# Side-chain changes in an antibody Fv designed against an ANTAR domain-containing protein

The target was an ANTAR domain-containing protein from Nocardioidaceae.

Target sequence: MERDEEQDEHRAQLDRLRFVQAVAEHATQVVALITRARSVDEAVVTVARLLDVDEVTVMSGLAQFNLLALTRPATERRAALLAEPS

Starting Fv, numbered sequentially along its heavy (H:) and light (L:) chains: VH: EVQLVESGGGLVQPGGSLRLSCAASGFTLGSYNMNWVRQAPGKGLEWVANILRGTGNTYYVDSVRGRFTISRDNAKNSLYLQMNSLRAEDTAVYYCARDRPYDFSGSSPAAAYWGQGTLVTVSS VL: DIQMTQSPSTLSASVGDRVTITCRASQSVYDVLAWYQQKPRKAPKLLIYKASSLQSGVPSRFSGSGSGTEFTLTISSLQPDDFATYYCQQLLYGPLTFGGGTKVEIK

Modelled complex:
């Protein structure tokens, strides 16, 4: 139904915010895993295990990741948005 | 209601082959990371292989790479371990295990559900 | 491969004792570590994931702590049901290695 499409879009937006927040909360570890990795696949798998998310989410979320989203004010704004009841 | 039931274990000679099966019920198998873990008699646990949800990427411990193949059949809701070129040191109880769920990604590391195990004995 | 060293290998304790089991990784696994309990002839049971998060249905007397290379499982007041073997497992780098196990026996 068309109503399901709007709920899916809202869910997808929340999932993107949660991914960025997960990276922000583990930022130094995420970068360390990426720079230590011997391949893109190793980086994706180890980051997925660190952040407790699937590999597809990691691959798509890191491919166009804006590192400036890791600033303290941006992190605090996302935390507030994710805490909203509706 | 999550259940995992392994089968296909038995006695086999070195160099032989066996195919282990793990029938899943109470959940959609392809939505979770799935593992094989083994335990030799009187020994500790050893992770053997896994297959990831979504991508279907597979990973193995070095001692079985090239000899064992993990696979799944989503239509039958079943996980498999094809074991070739078996050696005495492969003798163990083999467990099928499912990783825990995660709220928005479907699965995360750590095996929350386990089958009863099936014994594989590799002996002349 | 990451080596996981558990200590002690065997521990004797009485009901009511505080029990601490340790696990050391050969390199950092951050907090990507789990603890399992196993009784004879039974499959392992997950107790703790992400070093310190309690799995659903596990009694609160179990707790996990640590990060990086050193981790502990603590049973605050040992119960008769807790006599078992305990394993840690690192879940960051393949192969996903288990520790050698700690058997908790009645004193």
């Amino acid at each position: 139904m068309e109503r399901d499409e709007e709920q899916d879009e809202h869910r997808a937006q929340l999932d993107r915010l949660r991914f960025v927040q997960a990276v922000a909360e583990h930022a130094t570890q995420v970068v360390a895993l990426i720079t230590r990795a011997r391949s893109v696949d190793e980086a994706v798998v180890t980051v997925a295990r660190l952040l407790d998310v699937d590999e597809v989410t990691v691959m798509s979320g890191l491919a166009q990741f804006n590192l400036l989203a890791l600033t303290r004010p941006a992190t605090e704004r996302r935390a507030a948005l994710l805490a909203e009841p509706s | 209601e999550v259940q995992l039931v392994e089968s296909g274990g038995g006695l086999v000679q070195p160099g032989g082959s066996l195919r282990l099966s793990c029938a899943a019920s109470g959940f959609t198998l392809g939505s979770y990371n799935m593992n094989w873990v083994r335990q030799a008699p009187g020994k500790g646990l050893e992770w053997v292989a896994n297959i990831l949800r979504g991508t279907g990427n597979t990973y193995y411990v070095d001692s079985v790479r090239g000899r064992f193949t993990i696979s799944r059949d989503n239509a039958k809701n079943s996980l498999y371990l094809q074991m070739n070129s078996l050696r005495a040191e492969d003798t163990a109880v083999y467990y099928c295990a499912r990783d825990r769920p995660y709220d928005f990604s479907g699965s995360s590391p750590a095996a929350a559900y386990w089958g009863q195990g099936t014994l594989v004995t590799v002996s002349s | 491969d990451i080596q996981m060293t558990q200590s002690p290998s065997t521990l004797s304790a009485s009901v009511g004792d505080r029990v601490t089991i340790t696990c050391r990784a050969s390199q950092s696994v951050y907090d990507v570590l789990a603890w399992y309990q196993q009784k004879p002839r039974k499959a392992p049971k997950l107790l703790i994931y992400k070093a310190s998060s309690l799995q659903s249905g596990v009694p609160s007397r179990f707790s996990g702590s640590g990060s990086g290379t050193e981790f502990t499982l603590t049973i605050s007041s040992l119960q008769p049901d807790d006599f078992a073997t305990y394993y840690c497992q690192q879940l960051l780098y393949g192969p996903l290695t288990f520790g050698g196990g700690t058997k908790v026996e009645i004193k």

All structures and effects on binding came from a prediction model's assessment of the interface, and none was measured.

## Round 1: H:Tyr102→His

With H:Tyr102→His, in CDR-H3, computed binding went up. The tyrosine had packed against Asp52 and Val53 in a target loop (target residues carry no prefix). Histidine gave up Val53 but stayed against Asp52, hydrogen-bonding to both its side chain and its backbone. A smaller, more polar ring probably suited this acidic loop, and the change was kept.

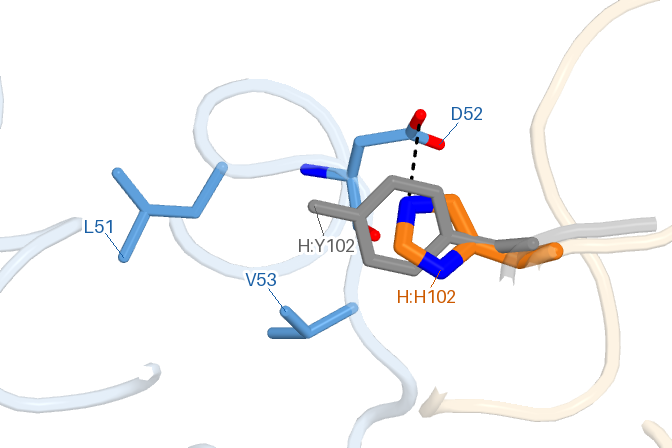
H:Tyr102→His, with the old side chain in gray, the new one in orange and target Leu51, Asp52 and Val53 in blue. Each close-up shows one of several predicted models, with close polar atoms joined by dashes; only those that persist from model to model count as bonds in the text.

## Round 2: H:Arg53→Leu and L:Leu92→Gly

Combining H:Arg53→Leu with L:Leu92→Gly sent computed binding far below that of the best design so far. The arginine, in CDR-H2, had formed a salt bridge with Asp54. The leucine, in CDR-L3, had rested on Leu33, Thr46 and Leu50, its backbone hydrogen-bonded to Arg49. The variant could not be placed reliably on the target, and the loss of either the charge or the hydrophobic bulk might have been responsible.

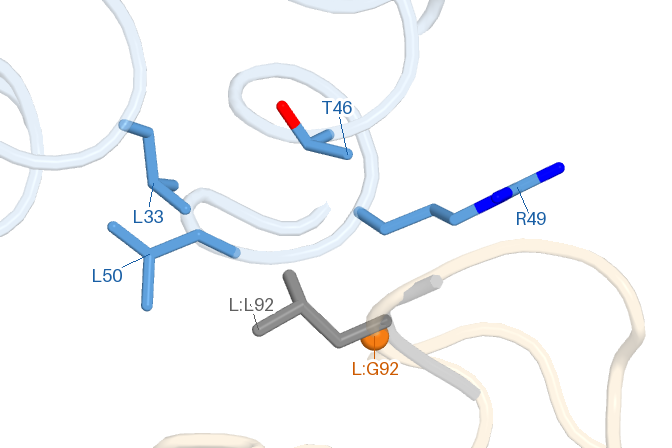
L:Leu92→Gly, overlaid on the earlier design's pose, with target Leu33, Thr46, Arg49 and Leu50.

## Round 3: H:Tyr59→His and L:Leu92→His

The pair H:Tyr59→His and L:Leu92→His was far inferior by the score. H:Tyr59, in CDR-H2, had lain against Val45 and hydrogen-bonded to Glu55. Histidine there would have a shorter reach, while at L:92 it would bring a polar ring into a largely nonpolar patch. Both explanations remained tentative, since no dependable pose emerged.

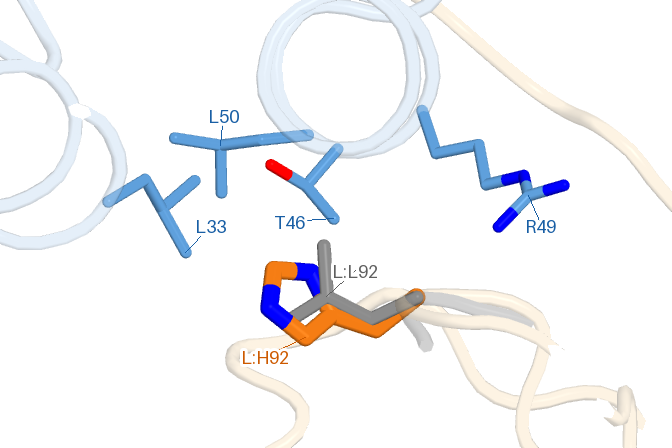
L:Leu92→His, superimposed on the earlier design's pose, with target Leu33, Thr46, Arg49 and Leu50.

## Round 4: L:Tyr30→His and L:Tyr93→Thr

Computed binding dropped sharply with L:Tyr30→His and L:Tyr93→Thr. L:Tyr30, in CDR-L1, had covered Gln29, Leu33 and Leu50. L:Tyr93, in CDR-L3, had packed on Leu33 and Thr46 and hydrogen-bonded to Arg36. The variant's placement was uncertain, but shrinking both side chains plausibly left this helical surface poorly covered.

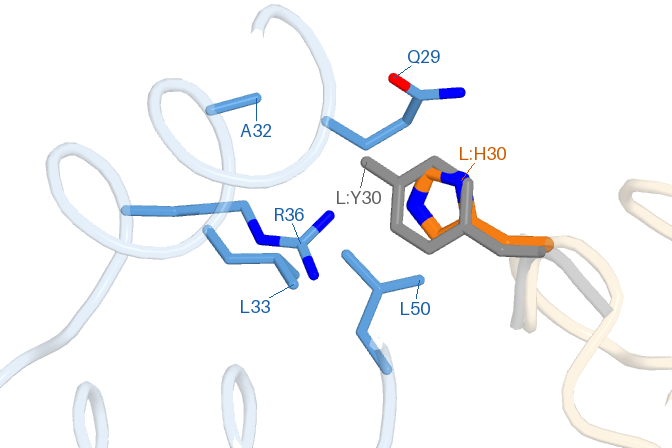
L:Tyr30→His beside target Gln29, Ala32, Leu33, Arg36 and Leu50.

## Round 5: H:Asn57→Arg and H:Ser108→Tyr

Introducing H:Asn57→Arg and H:Ser108→Tyr together drove computed binding steeply down. The asparagine, in CDR-H2, had hydrogen-bonded to Glu55, and the serine, in CDR-H3, to Asp52. Both replacements were much larger and could have crowded the interface, though without a trustworthy pose neither could be singled out.

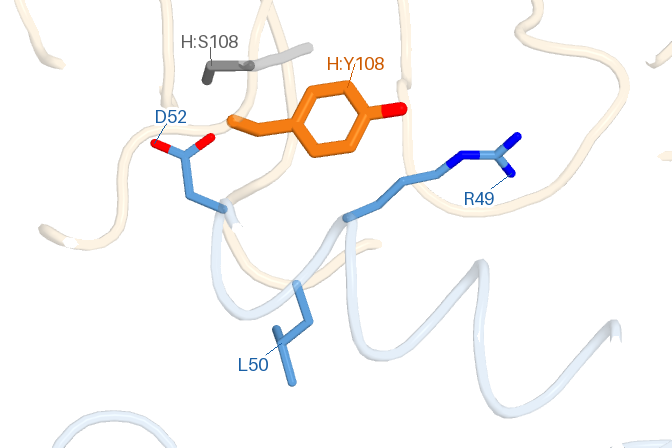
H:Ser108→Tyr, laid over the earlier design's pose, with target Arg49, Leu50 and Asp52.

## Round 6: L:Tyr30→Gly

On its own, L:Tyr30→Gly was greatly inferior by the score. The model found no convincing arrangement of the complex once the ring over Gln29, Leu33 and Leu50 was gone. This suggested that the packing was important, although glycine may also have loosened CDR-L1.

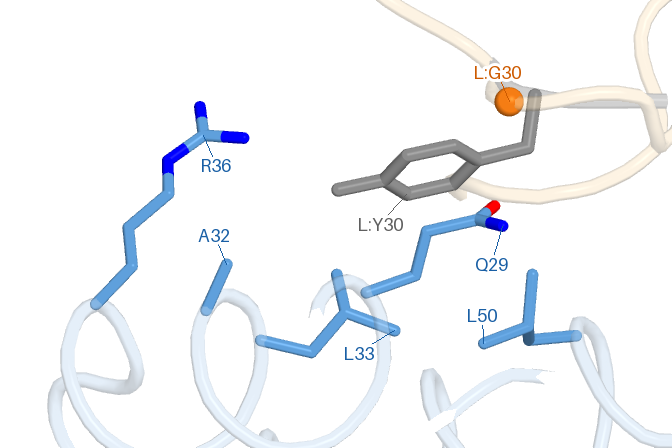
L:Tyr30→Gly with target Gln29, Ala32, Leu33, Arg36 and Leu50.

## Round 7: H:Arg100→Pro and L:Tyr93→Trp

H:Arg100→Pro with L:Tyr93→Trp left computed binding essentially level, and neither was adopted. The arginine, in CDR-H3, had only grazed Asp52, and proline made no lasting contact. Tryptophan preserved the packing on Leu33 and Thr46 without the hydrogen bond to Arg36, while H:Pro109 came away from Arg49. Aromatic coverage at L:93 therefore seemed to matter more than the hydroxyl.

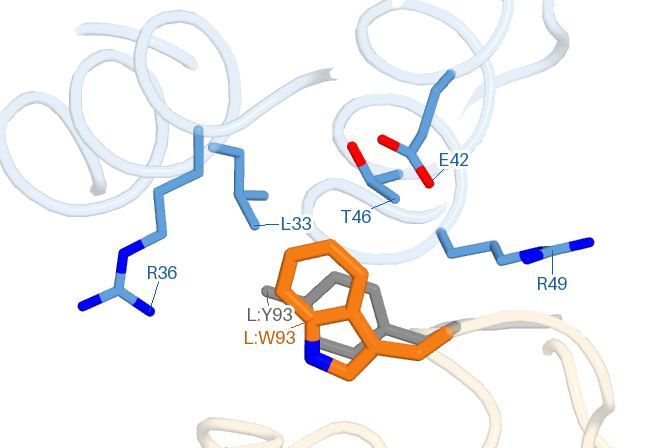
L:Tyr93→Trp among target Leu33, Arg36, Glu42, Thr46 and Arg49.

## Round 8: L:Tyr30→Phe and L:Tyr93→Phe

The variant carrying L:Tyr30→Phe and L:Tyr93→Phe was superior by the score and became the best design so far. Both rings kept their packing partners, L:Phe30 on Gln29, Leu33 and Leu50, and L:Phe93 on Leu33 and Thr46. The hydrogen bond to Arg36 disappeared, and L:Leu96 gained contact with Arg49. Phenylalanine may have been easier to bury around Leu33, but the gain could not be apportioned between the changes.

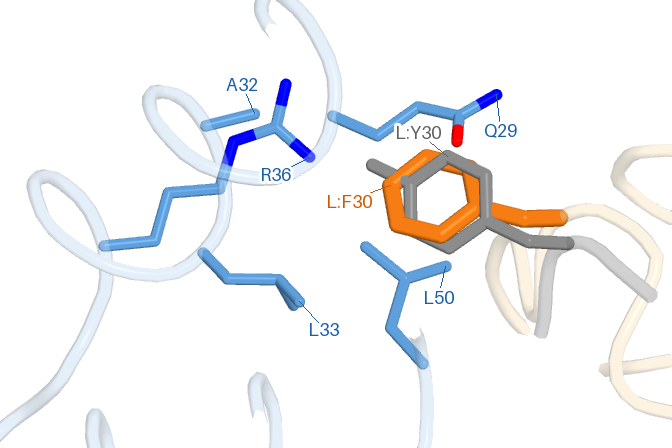
L:Tyr30→Phe next to target Gln29, Ala32, Leu33, Arg36 and Leu50.

## Round 9: H:Phe104→Leu and L:Val32→Ile

Computed binding went down with H:Phe104→Leu and L:Val32→Ile. In CDR-H3, the phenylalanine had touched Arg18, Phe19 and Val53, and leucine no longer reached Phe19. In CDR-L1, isoleucine met Leu50 just as valine had. The lost contact between aromatic rings was the more visible explanation, although a cost from the larger isoleucine could not be excluded.

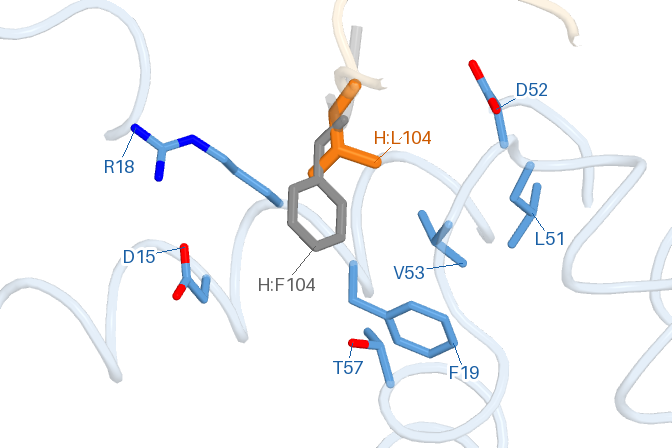
H:Phe104→Leu with target Asp15, Arg18, Phe19, Leu51, Asp52, Val53 and Thr57.

## Round 10: L:Leu92→Ile

The single change L:Leu92→Ile proved inferior by the score. Isoleucine retained Leu33, Leu50 and the backbone hydrogen bond to Arg49 but lost Thr46, and H:Phe104 also parted from Phe19. Because the two side chains are isomers, shape was the likely cause, with branching nearer the backbone fitting this patch less well.

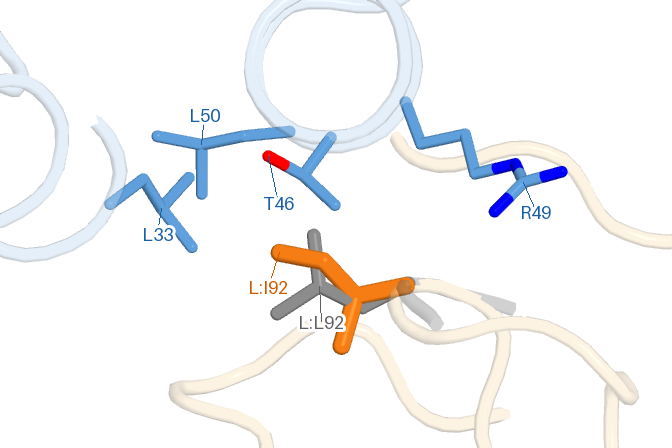
L:Leu92→Ile against target Leu33, Thr46, Arg49 and Leu50.

## Round 11: H:Gly54→Asp and L:Asp31→Tyr

Together, H:Gly54→Asp and L:Asp31→Tyr raised computed binding, and both were carried forward. Neither original residue had engaged the target consistently. The new CDR-L1 tyrosine packed on His26 and Leu50 and hydrogen-bonded to His26 and the Leu50 backbone, while L:Lys50 in CDR-L2 gained a salt bridge with Asp52. The new CDR-H2 aspartate sat near the target's Asp54, a pairing expected to repel. The tyrosine thus looked the likelier contributor, though it was not tested alone.

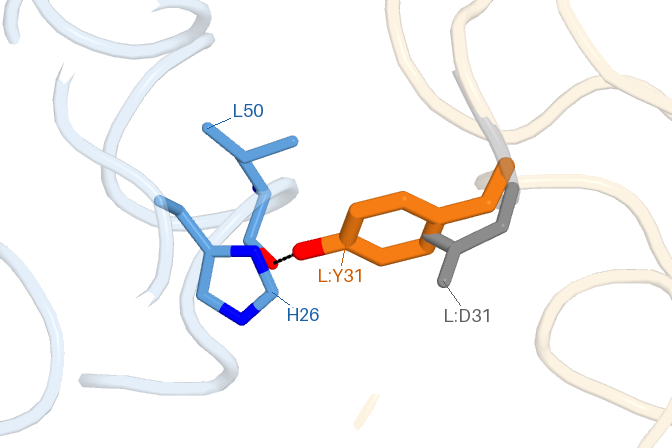
L:Asp31→Tyr with target His26 and Leu50.

## Round 12: H:Asn57→Arg and H:Ser105→Arg

Computed binding rose with H:Asn57→Arg and H:Ser105→Arg, and the pair was retained. H:Arg57 replaced a hydrogen bond to Glu55 with salt bridges to Asp41 and Glu55. In CDR-H3, where the serine had made no stable contact, H:Arg105 packed and formed a salt bridge with Asp15, and its backbone hydrogen-bonded to that of Asp54. Pairing with these acids apparently outweighed the nearness of H:Arg105 to Arg11. The result also cast suspicion on H:Ser108→Tyr in round 5, although other positions had changed since then.

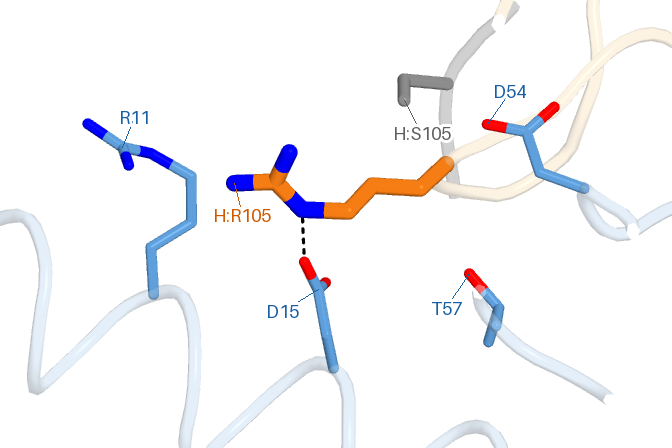
H:Ser105→Arg near target Arg11, Asp15, Asp54 and Thr57.

## Round 13: H:Arg57→Lys

H:Arg57→Lys made no appreciable difference to computed binding, so arginine stayed. Lysine kept the salt bridge to Glu55 and lost the one to Asp41. A positive charge within reach of Glu55 appeared sufficient, with Asp41 adding little.

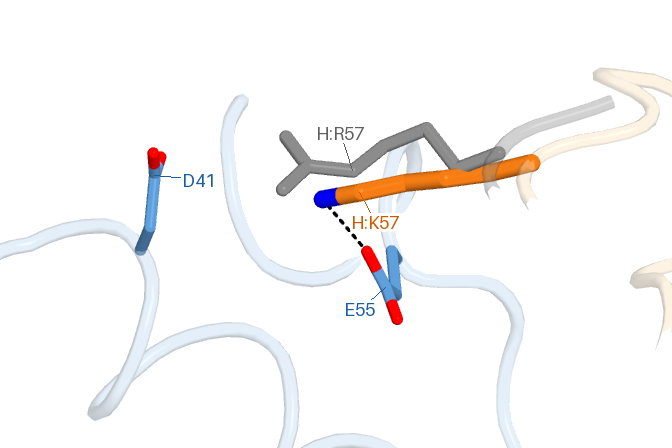
H:Arg57→Lys with target Asp41 and Glu55.

## Round 14: L:Tyr31→Leu and L:Phe93→Asn

With L:Tyr31→Leu and L:Phe93→Asn, the design was inferior by the score. Leucine merely brushed His26 and Leu50 and lacked the tyrosine's hydrogen bonds, while asparagine kept Thr46 but not Leu33. Nearby, L:Phe30 and L:Leu92 both lost Leu50, and the L:Leu92 backbone lost its bond to Arg49. New contacts, of the L:Ser28 backbone with Arg36, L:Phe30 with Ala32 and L:Val32 with Arg49, evidently did not compensate. Removing both rings seemed to have shifted the light chain's fit.

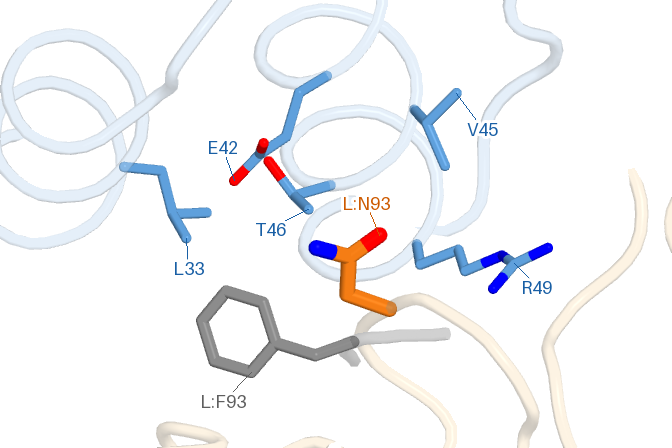
L:Phe93→Asn among target Leu33, Glu42, Val45, Thr46 and Arg49.

## Round 15: H:Arg53→Leu and L:Lys50→Leu

A large fall in computed binding followed H:Arg53→Leu and L:Lys50→Leu. The arginine's salt bridge to Asp54 and the lysine's to Asp52 both vanished. H:Leu53 held no steady contact, and L:Leu50 scarcely reached Asp52. Packing was also lost between H:Tyr59 and Glu55, H:Ser108 and Asp52, and L:Leu96 and Arg49, although L:Val32 gained Arg49. Nonpolar side chains were presumably poor partners for the acidic loop.

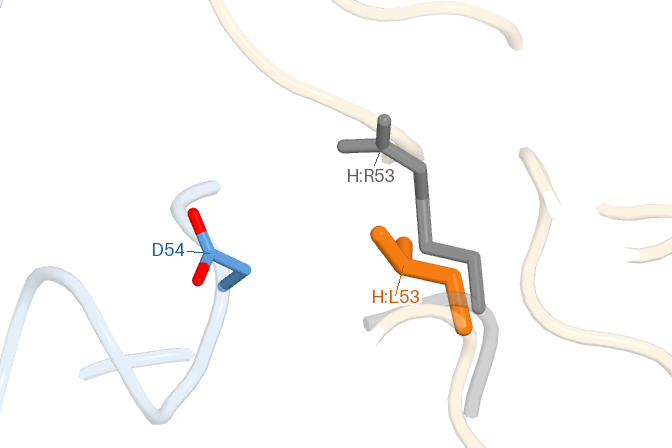
H:Arg53→Leu beside target Asp54.

## Round 16: H:Arg53→Tyr

H:Arg53→Tyr alone took computed binding far down. Tyrosine still packed on Asp54 and hydrogen-bonded to it, but could not form a salt bridge. H:Tyr59, H:Ser108 and L:Leu96 lost the same packing as in round 15, while L:Lys50 gained packing on Asp52. Taken with both leucine variants, this suggested that the positive charge at H:53 helped to seat the wider interface.

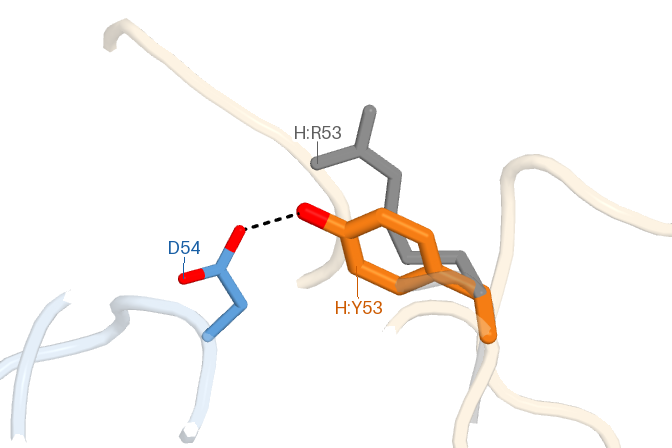
H:Arg53→Tyr beside target Asp54.

## The final design and the target's preferences

The best design overall came from round 12. Its computed binding was far above that of the starting Fv, and its interface was predicted with moderate confidence. It carried H:Gly54→Asp, H:Asn57→Arg, H:Tyr102→His, H:Ser105→Arg, L:Tyr30→Phe, L:Asp31→Tyr and L:Tyr93→Phe.

Final sequence: VH: EVQLVESGGGLVQPGGSLRLSCAASGFTLGSYNMNWVRQAPGKGLEWVANILRDTGRTYYVDSVRGRFTISRDNAKNSLYLQMNSLRAEDTAVYYCARDRPHDFRGSSPAAAYWGQGTLVTVSS VL: DIQMTQSPSTLSASVGDRVTITCRASQSVFYVLAWYQQKPRKAPKLLIYKASSLQSGVPSRFSGSGSGTEFTLTISSLQPDDFATYYCQQLLFGPLTFGGGTKVEIK

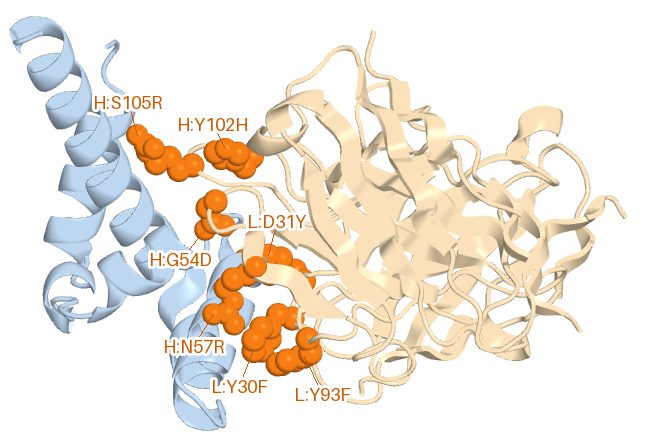
The final complex, with the target in pale blue, the binder in pale orange and side chains that differ from the start as orange spheres.

On the target's acidic surface, the predictions favored positive charge: above all arginine at H:53 for Asp54, with arginine or lysine at H:57 for Glu55. H:Arg105 near Asp15 and L:Lys50 near Asp52 fitted this pattern, though neither was varied alone. Histidine was preferred to tyrosine at H:102, even though its early contacts with Asp52 were not evident in the final model. H:Asp54 had no demonstrated benefit of its own.

On the helical patch around Leu33, Thr46 and Leu50, the predictions favored leucine at L:92, flanked by aromatic rings at L:30 and L:93, with phenylalanine at both doing best. Tyrosine at L:31 extended this coverage to His26, and H:Phe104 supplied a separate aromatic contact with Phe19.

The clearest things to avoid were a neutral residue at H:53, glycine at L:30 and isoleucine at L:92. On the weaker evidence of paired changes, the predictions also disfavored smaller replacements for the aromatic residues at H:59, H:104, L:31 and L:93, and a bulky ring in place of H:Ser108.